Biochemist: The target is the archaeal cell division protein FtsZ: MINFGSLEDLQQGAADLKILVIGCGGGGCNSVHRLTNIGIQGVKTIAINTDKSHLRTINADQRLLIGSQVTRGLGAGGIPEVGEGCMENALDALNKILQDADLTFITAGLGGGTGTGVAPVVAREARRHGSLVVSMATTPFQFERGRRMEAARWGIGRLNDNSDMMLLLDNNRLMDMVNHLPIEQGFGVMDQLISEMIKGLVEAVTLPSLVNIDFNDLRTIMRHKGVSTILYGESTDPDGAVREALGNPLLEIDYEGATGALIHVTGGEKLSVRKVTKVLEGMSEQLDPEAQVIFGARVDPSYKDLIRVMAVITGIQGVGEKKGRRSHEREELANTIEELVDGRPRRRSPR

The starting binder is: MIYYLSITKKELEKLIDKLDKFIEELKKEGFKVFLLFTYKDENGEKEKFFIFIFNDDDSSDSSEEQVSFLKSLFSFFFGSLSS

Modelled complex:
Amino acid sequence: MINFGSLEDLQQGAADLKILVIGCGGGGCNSVHRLTNIGIQGVKTIAINTDKSHLRTINADQRLLIGSQVTRGLGAGGIPEVGEGCMENALDALNKILQDADLTFITAGLGGGTGTGVAPVVAREARRHGSLVVSMATTPFQFERGRRMEAARWGIGRLNDNSDMMLLLDNNRLMDMVNHLPIEQGFGVMDQLISEMIKGLVEAVTLPSLVNIDFNDLRTIMRHKGVSTILYGESTDPDGAVREALGNPLLEIDYEGATGALIHVTGGEKLSVRKVTKVLEGMSEQLDPEAQVIFGARVDPSYKDLIRVMAVITGIQGVGEKKGRRSHEREELANTIEELVDGRPRRRSPR
Amino acid sequence: MIYYLSITKKELEKLIDKLDKFIEELKKEGFKVFLLFTYKDENGEKEKFFIFIFNDDDSSDSSEEQVSFLKSLFSFFFGSLSS
């Protein structure tokens, strides 16, 4: 049955959602800056940092400098416990921001001091306010030293414990997408990609609520113990975009048989219902036949002939470590991630 | 203002070419379109496809004019709404 209507005709229960995107530390603030400049409806962007100079350059709806007495505006010095303490000392300001939030996206680069230390505190407080918490975090580059890997492990466990969904992005995989560019331009494109992933996730959540699809049903897909992965692909052809996405998980993990997915497609003016359904079918083939899938697609004329697929895959049935040569520190990080994916019981934090 | 169509996956397969033409006419008139597919609902109803239709332009046209235009365009492609 085909039906036509307006949203004003559906005057029931459509709640105005309060959605926050909070960038923590240098990397998180850069992503928020890009998101704010891109423009996104129905979201408030917040940037939190200990580095005063960097924060002054950031465009966001609200900026919060923390830890001025401890860091003198110079950042957490790569020490997550310093960043954590700075955020703990500013809970009054944080809790005013978090009041009445329905959904909180948190973005941070792990491995440093501020992002790694701040993001778990923000996640904890957002959940205490009753918000659904989705964290998107990047892991350290392969060329970074083992102290950054150790700090990232510290942060991943804590961020996962306080998030309803945690999305880990391997910076090395992101860099591979832009490795032909000068390094500064490459980081700019990576920030843009992260921001567009956040935008796609927000749209995939907000638009279903407008037609009385219960936000609690969306929460079921988004709530998953352990780590989720993102698939990302681009092509001028629907089958090509699907093949690239399925072959390009932004975290090396086996996602076959997963039980949930949030899929977002953007394409140019040539994007059609036929092309969209090809993408939906192709992306769904790798999932459990009973998987819960939310799929959105949007036309953006700036894409011309390009089709971009982003999918958050949840409910992953862990199958063990992926192949590859790694340093000792990166191997320990990979083991930590695999434990989270396998759904093993949480370890108690050491004292 | 936001308008929507809803259609089952089964009917989508039958009407996909008409839907694509309908959407092309909406784009020519300056409407933006977002497509959503939902897999499952609380009652175990079949998969549904939603098409959201937006107009971000200033209100040079009234809401009544936009609704009338959209209903006319819909009737042209699909006939009268069925119950």
């Amino acid at each position: 049955m085909i039906n036509f209507g307006s949203l004003e005709d559906l005057q029931q229960g459509a709640a105005d959602l309060k959605i926050l995107v909070i960038g923590c530390g240098g990397g998180g603030c850069n992503s928020v800056h890009r998101l704010t400049n891109i423009g996104i409806q129905g979201v408030k962007t917040i940037a939190i940092n200990t580095d005063k100079s960097h924060l002054r350059t950031i465009n966001a709806d609200q900026r919060l400098l923390i830890g001025s007495q401890v860091t003198r505006g110079l950042g957490a010095g790569g020490i997550p416990e310093v960043g954590e303490g700075c955020m703990e000392n500013a809970l009054d300001a944080l809790n005013k921001i978090l009041q009445d939030a329905d959904l909180t996206f948190i973005t941070a680069g792990l491995g440093g001091g501020t992002g790694t230390g701040v993001a778990p505190v923000v996640a904890r407080e957002a959940r205490r306010h009753g918000s659904l918490v989705v964290s998107m975090a990047t892991t350290p580059f392969q060329f970074e030293r083992g102290r950054r890997m150790e700090a990232a492990r510290w942060g991943i466990g804590r961020l996962n414990d306080n998030s309803d969904m945690m999305l880990l992005l391997d910076n090395n995989r992101l860099m591979d997408m832009v490795n032909h560019l000068p390094i500064e331009q490459g980081f700019g494109v990576m920030d843009q990609l992260i921001s567009e992933m956040i935008k796609g996730l927000v749209e995939a959540v907000t638009l279903p609520s407008l037609v009385n699809i219960d936000f609690n049903d969306l929460r079921t897909i988004m709530r998953h113990k352990g780590v989720s992965t993102i698939l990302y692909g681009e092509s001028t052809d629907p089958d090509g975009a699907v093949r690239e996405a399925l072959g390009n998980p932004l975290l090396e993990i086996d996602y076959e048989g997963a039980t949930g997915a949030l899929i977002h497609v953007t394409g140019g003016e040539k994007l059609s219902v036929r092309k969209v359904t090809k993408v939906l079918e192709g992306m769904s083939e790798q999932l459990d036949p009973e998987a819960q899938v939310i799929f959105g697609a949007r036309v953006d004329p700036s894409y011309k002939d390009l089709i971009r697929v982003m999918a958050v895959i949840t409910g992953i049935q862990g199958v063990g470590e992926k192949k590859g040569r790694r340093s000792h520190e990166r191997e320990e990080l990979a083991n930590t991630i695999e434990e989270l994916v396998d759904g093993r019981p949480r370890r108690r934090s050491p004292r | 203002m936001i308008y929507y169509l809803s259609i089952t996956k089964k009917e989508l397969e039958k009407l996909i070419d008409k839907l694509d033409k309908f959407i092309e006419e909406l784009k020519k008139e300056g409407f933006k379109v977002f497509l959503l597919f939902t897999y499952k609902d609380e009652n175990g109803e079949k998969e549904k496809f939603f098409i959201f239709i937006f107009n971000d332009d200033d209100s040079s046209d009234s809401s009544e004019e936009q609704v009338s235009f959209l209903k006319s365009l819909f009737s042209f492609f699909f006939g009268s709404l069925s119950s």

Structural biologist: All the structures and binding outcomes here are computed predictions, and none has been measured.

Biochemist: Binder S6, in the first strand, makes a backbone hydrogen bond with target N3. How does S6Q alter recognition?

Structural biologist: Predicted recognition improves, so this variant becomes the template. Q6 keeps that bond, and binder L15 now meets target I2. The glutamine side chain gains no partner, so any benefit is probably indirect.

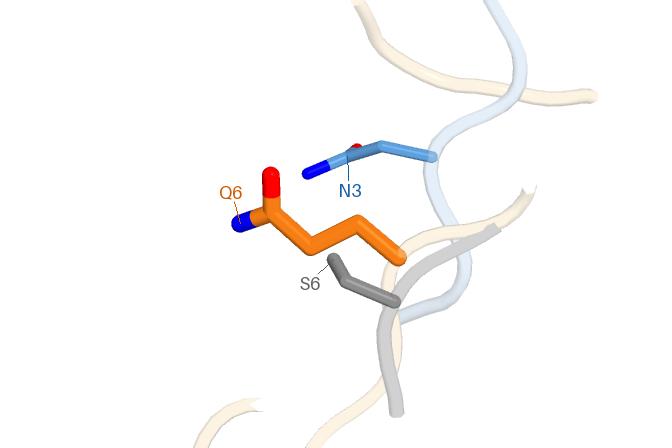
S6Q beside target N3, with the old side chain gray, the new one orange and target residues blue. In every panel, a dashed line is a polar contact in that particular model; a bond that most other predictions lack is treated as absent in the text.

Biochemist: In the same strand, Y3 lies against target F4 and S6, and I7 against target I2. Is Y3H/I7F bad news for binding?

Structural biologist: No, the prediction is good news, and both mutations carry forward. H3 keeps the tyrosine's partners, F7 only grazes I2, and binder E11 now rests against I2. These contacts don't explain the gain or show which mutation earns it.

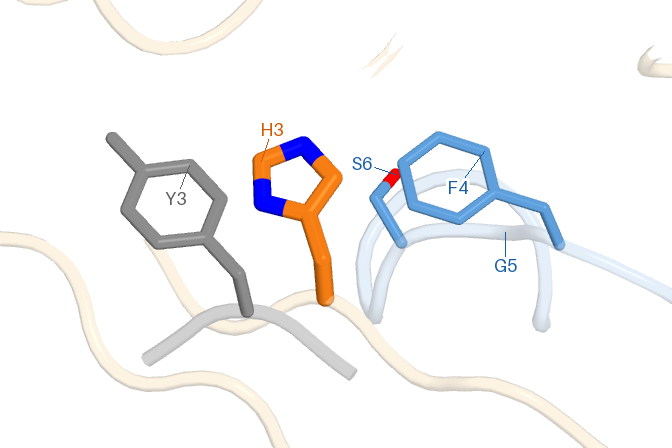
Y3H beside target F4, G5 and S6.

Biochemist: F74, in the binder's second helix, contacts target I2 and F4. How would you categorise F74Y?

Structural biologist: Affinity-neutral in the model, so the template stands. Y74 stays against F4 but trades packing with I2 for a hydrogen bond to its backbone, perhaps an even exchange.

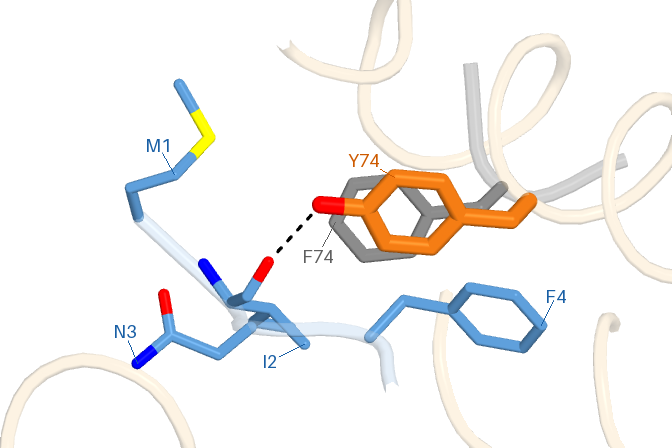
F74Y with target M1, I2, N3 and F4.

Biochemist: Binder L12, in the first helix, brushes target V273 and T277; loop residue E42 brushes T220 and Q292; and I51, in the third strand, brushes V273. Is L12M/E42H/I51F a stronger binder than the template?

Structural biologist: No, it is predicted to be far weaker and is dropped. M12 settles against V273, H42 skims target D217, and F51 has no stable target partner. Binder E13 also comes near target E281, which may bring repulsion, but this variant alone cannot assign blame.

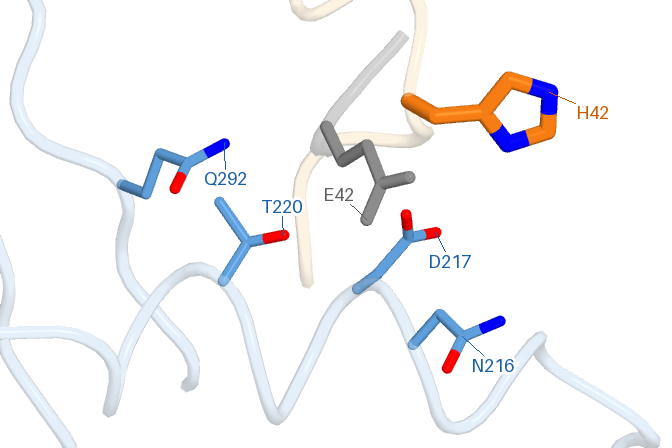
E42H with target N216, D217, T220 and Q292.

Biochemist: What does I51F alone do to recognition, given the isoleucine's light contact with V273?

Structural biologist: Predicted recognition worsens sharply, so I51 stays. The ring now reaches V273, but binder F37 loses target L280 and its backbone bond with target F295, moving toward P208. The bulkier residue may disturb the binder's second strand, and it could account for the previous loss too.

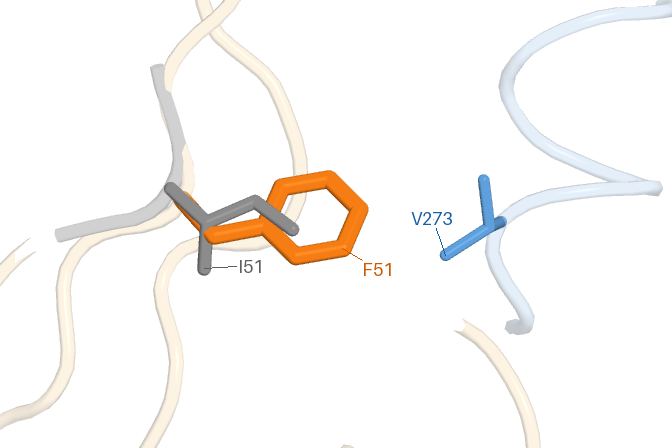
I51F beside target V273.

Biochemist: Binder H3 contacts target F4 and S6. In the second strand, F37 contacts target L280, V293 and F295, and K40 forms a salt bridge with E290. Does H3F/F37Y/K40I hurt binding?

Structural biologist: Yes, binding is predicted to suffer, and we keep the template. F3 and Y37 retain their predecessors' contacts, while I40 merely grazes target D217. The lost salt bridge is a plausible cause, though K40I is not isolated.

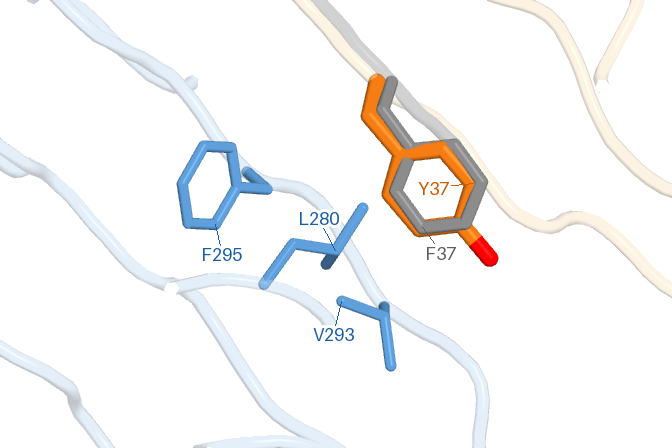
F37Y with target L280, V293 and F295.

Biochemist: Binder Q6 and F37 pair through their backbones with target N3 and F295, respectively. Where does Q6H/F37L fall on affinity?

Structural biologist: It is computed to be about neutral and is not kept. H6 preserves its bond. L37 moves to target L207 and P208, and binder L35 gains target L271 and V299, while binder Y39 loses V293. New hydrophobic contacts may offset the lost strand pairing.

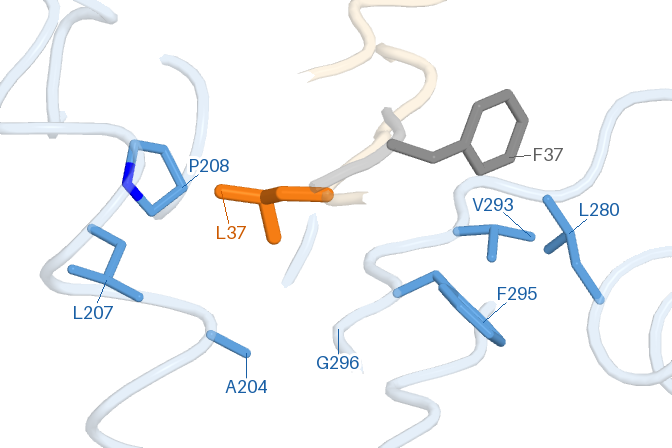
F37L with target A204, L207, P208, L280, V293, F295 and G296.

Biochemist: Back to binder L12, at the fringe of target V273 and T277. Does L12W bind more strongly than the template?

Structural biologist: No, more weakly by prediction, so leucine stays. W12 lies against V273 and hydrogen-bonds to T277, but binder L5 and L15 lose target I2, and H3 loses target S6. The large indole may gain local contacts at the expense of the grip on the target's N-terminus.

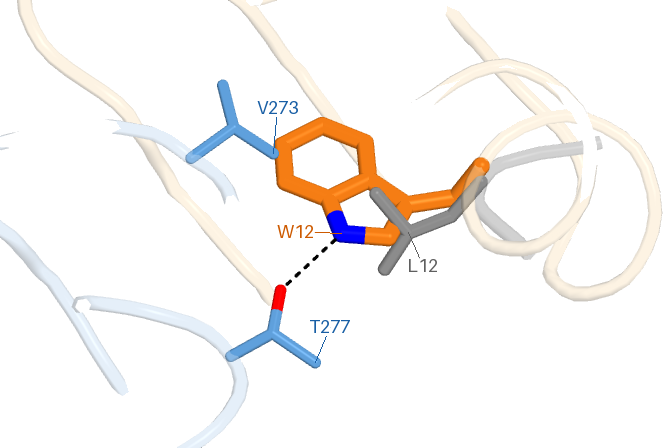
L12W with target V273 and T277.

Biochemist: How does H3S, replacing the ring next to target F4 and S6, affect recognition?

Structural biologist: Predicted recognition is essentially unchanged, and H3 remains. Serine keeps F4 and gives up S6, while binder K71 picks up F4. A ring seems dispensable here.

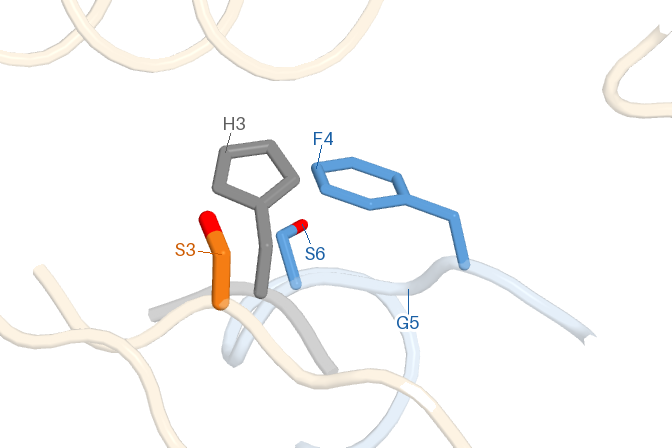
H3S with target F4, G5 and S6.

Biochemist: T38, in the binder's second strand, makes only glancing contact with target V293. Is T38H bad news?

Structural biologist: No, it's good news for predicted binding and gives us a new template. H38 nestles against target L280, V293 and F295 and takes over the backbone bond to F295 from binder F37. Binder L35 gains target L271, S272 and V299. The strand appears to shift register, with histidine covering this hydrophobic patch better than the small threonine could.

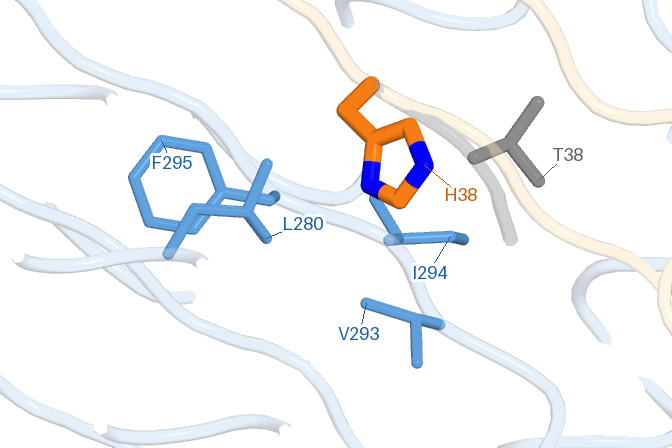
T38H with target L280, V293, I294 and F295.

Biochemist: Binder M1 has no consistent target contact. In the first helix, L15 touches target I2 and I23 skims V273. Which category fits M1N/L15H/I23H?

Structural biologist: Affinity-enhancing, as modelled, and all three join the template. H15 keeps I2, N1 brushes target S6 and E8, and H23 brushes L271 and V299. Binder I16 gains target T277, and L19 and L35 gain V273, although Y39 loses a hydrogen bond to target D217. The helix may sit more snugly, but no single mutation can take the credit.

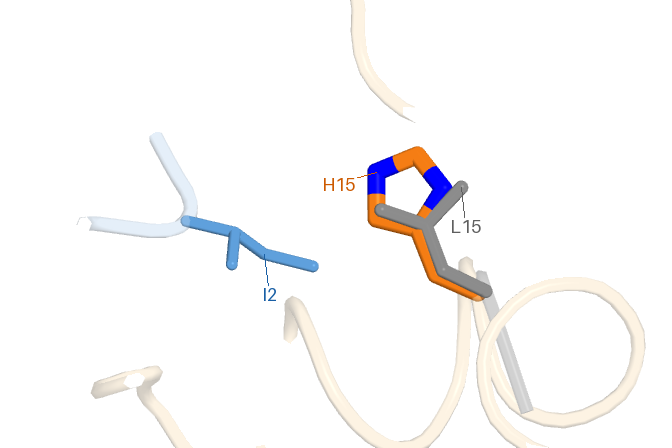
L15H beside target I2.

Biochemist: Binder L19 rests on target V273, and L70, in the second helix, on target F4. Is L19V/L70E stronger than the template?

Structural biologist: No, it is expected to be much weaker and is discarded. Both residues keep their partners, but binder I16 loses target T277, D20 loses S272, and S82 loses its hydrogen bond to N3. Valine's shorter reach could loosen the first helix, and a charge beside F4's ring is probably costly. Either or both may be responsible.

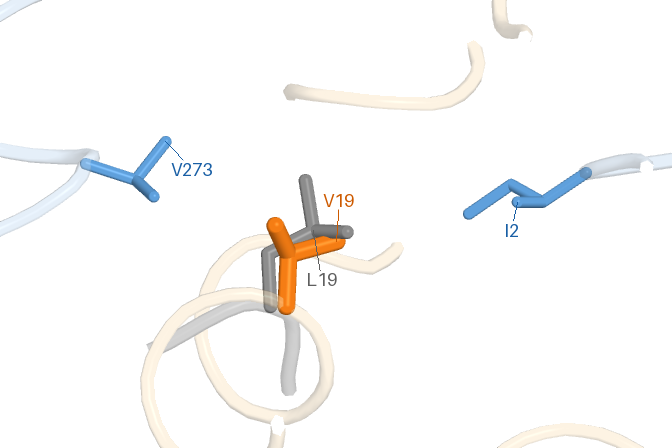
L19V with target I2 and V273.

Biochemist: Binder H38 contacts target L280, V293 and F295. What happens to recognition with H38T?

Structural biologist: It worsens in the prediction, so histidine stays. T38 sits against target I213 instead, without the backbone bond to F295, and binder L36 loses F295 too. This reversal supports the idea that histidine helps set the strand's position.

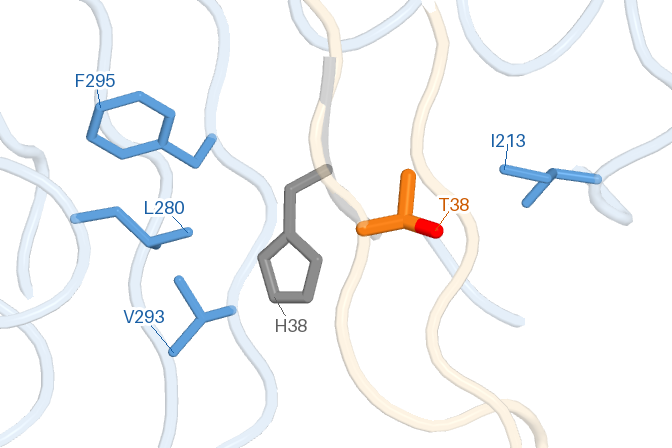
H38T with target I213, L280, V293 and F295.

Biochemist: F49, in the binder's third strand, just reaches target L280. Does F49W harm binding?

Structural biologist: No, predicted binding is about the same, and the template stands. W49 makes fuller contact with L280, and binder Y39 hydrogen-bonds to target Q292. However, binder I16, L19 and D20 lose target T277, V273 and S272, respectively, which may cancel those gains.

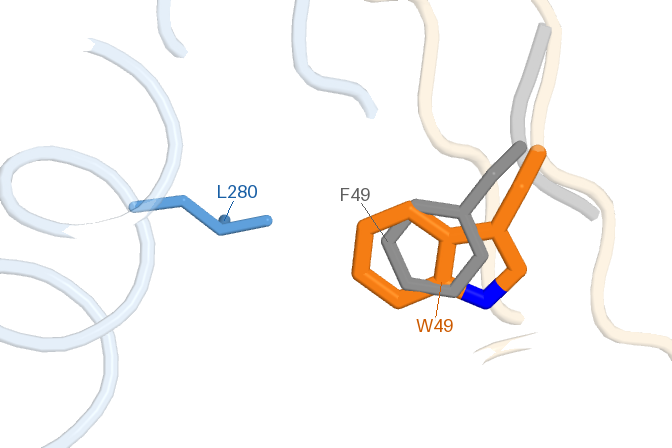
F49W beside target L280.

Biochemist: Which design is best overall?

Structural biologist: The one carrying M1N/Y3H/S6Q/I7F/L15H/I23H/T38H. It is predicted to bind far better than the start, with a confidently modelled interface: NIHYLQFTKKELEKHIDKLDKFHEELKKEGFKVFLLFHYKDENGEKEKFFIFIFNDDDSSDSSEEQVSFLKSLFSFFFGSLSS

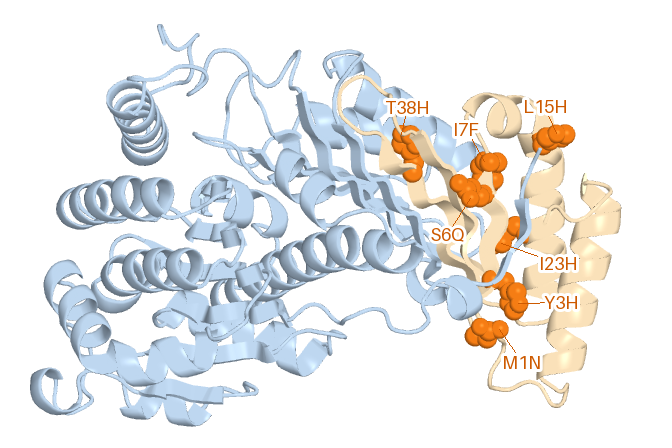
The final complex, with the target pale blue, the binder pale orange and side chains that differ from the start as orange spheres.

Biochemist: What does this target want from a binder?

Structural biologist: The predictions favor backbone pairing along two target strands, supported by hydrophobic side chains. Binder I2, Y4 and Q6 pair with the target's N-terminal stretch, while L5, L70, F74 and F78 gather around target I2 and F4. Position 3 tolerates serine, and 74 tolerates tyrosine.

Binder L35, L36, H38 and K40 pair with the target's V293–A297 strand. Histidine is favored over threonine at 38, facing target L280, while aromatic F34, F37 and Y39 cover the patch around target L207, I213 and I294.

The binder's first helix offers aliphatic I16 and L19 to target V273, and acidic D17 and D20 to the R274 side chain and nearby backbone. Binder K46 adds a salt bridge with target D217.

The predictions argue against phenylalanine at binder position 51 and tryptophan at 12. Less certainly, since these come with other mutations, they discourage shortening L19, putting a charge at 70 or making K40 hydrophobic. Extra bulk seems worthwhile only when the rest of the interface stays well seated.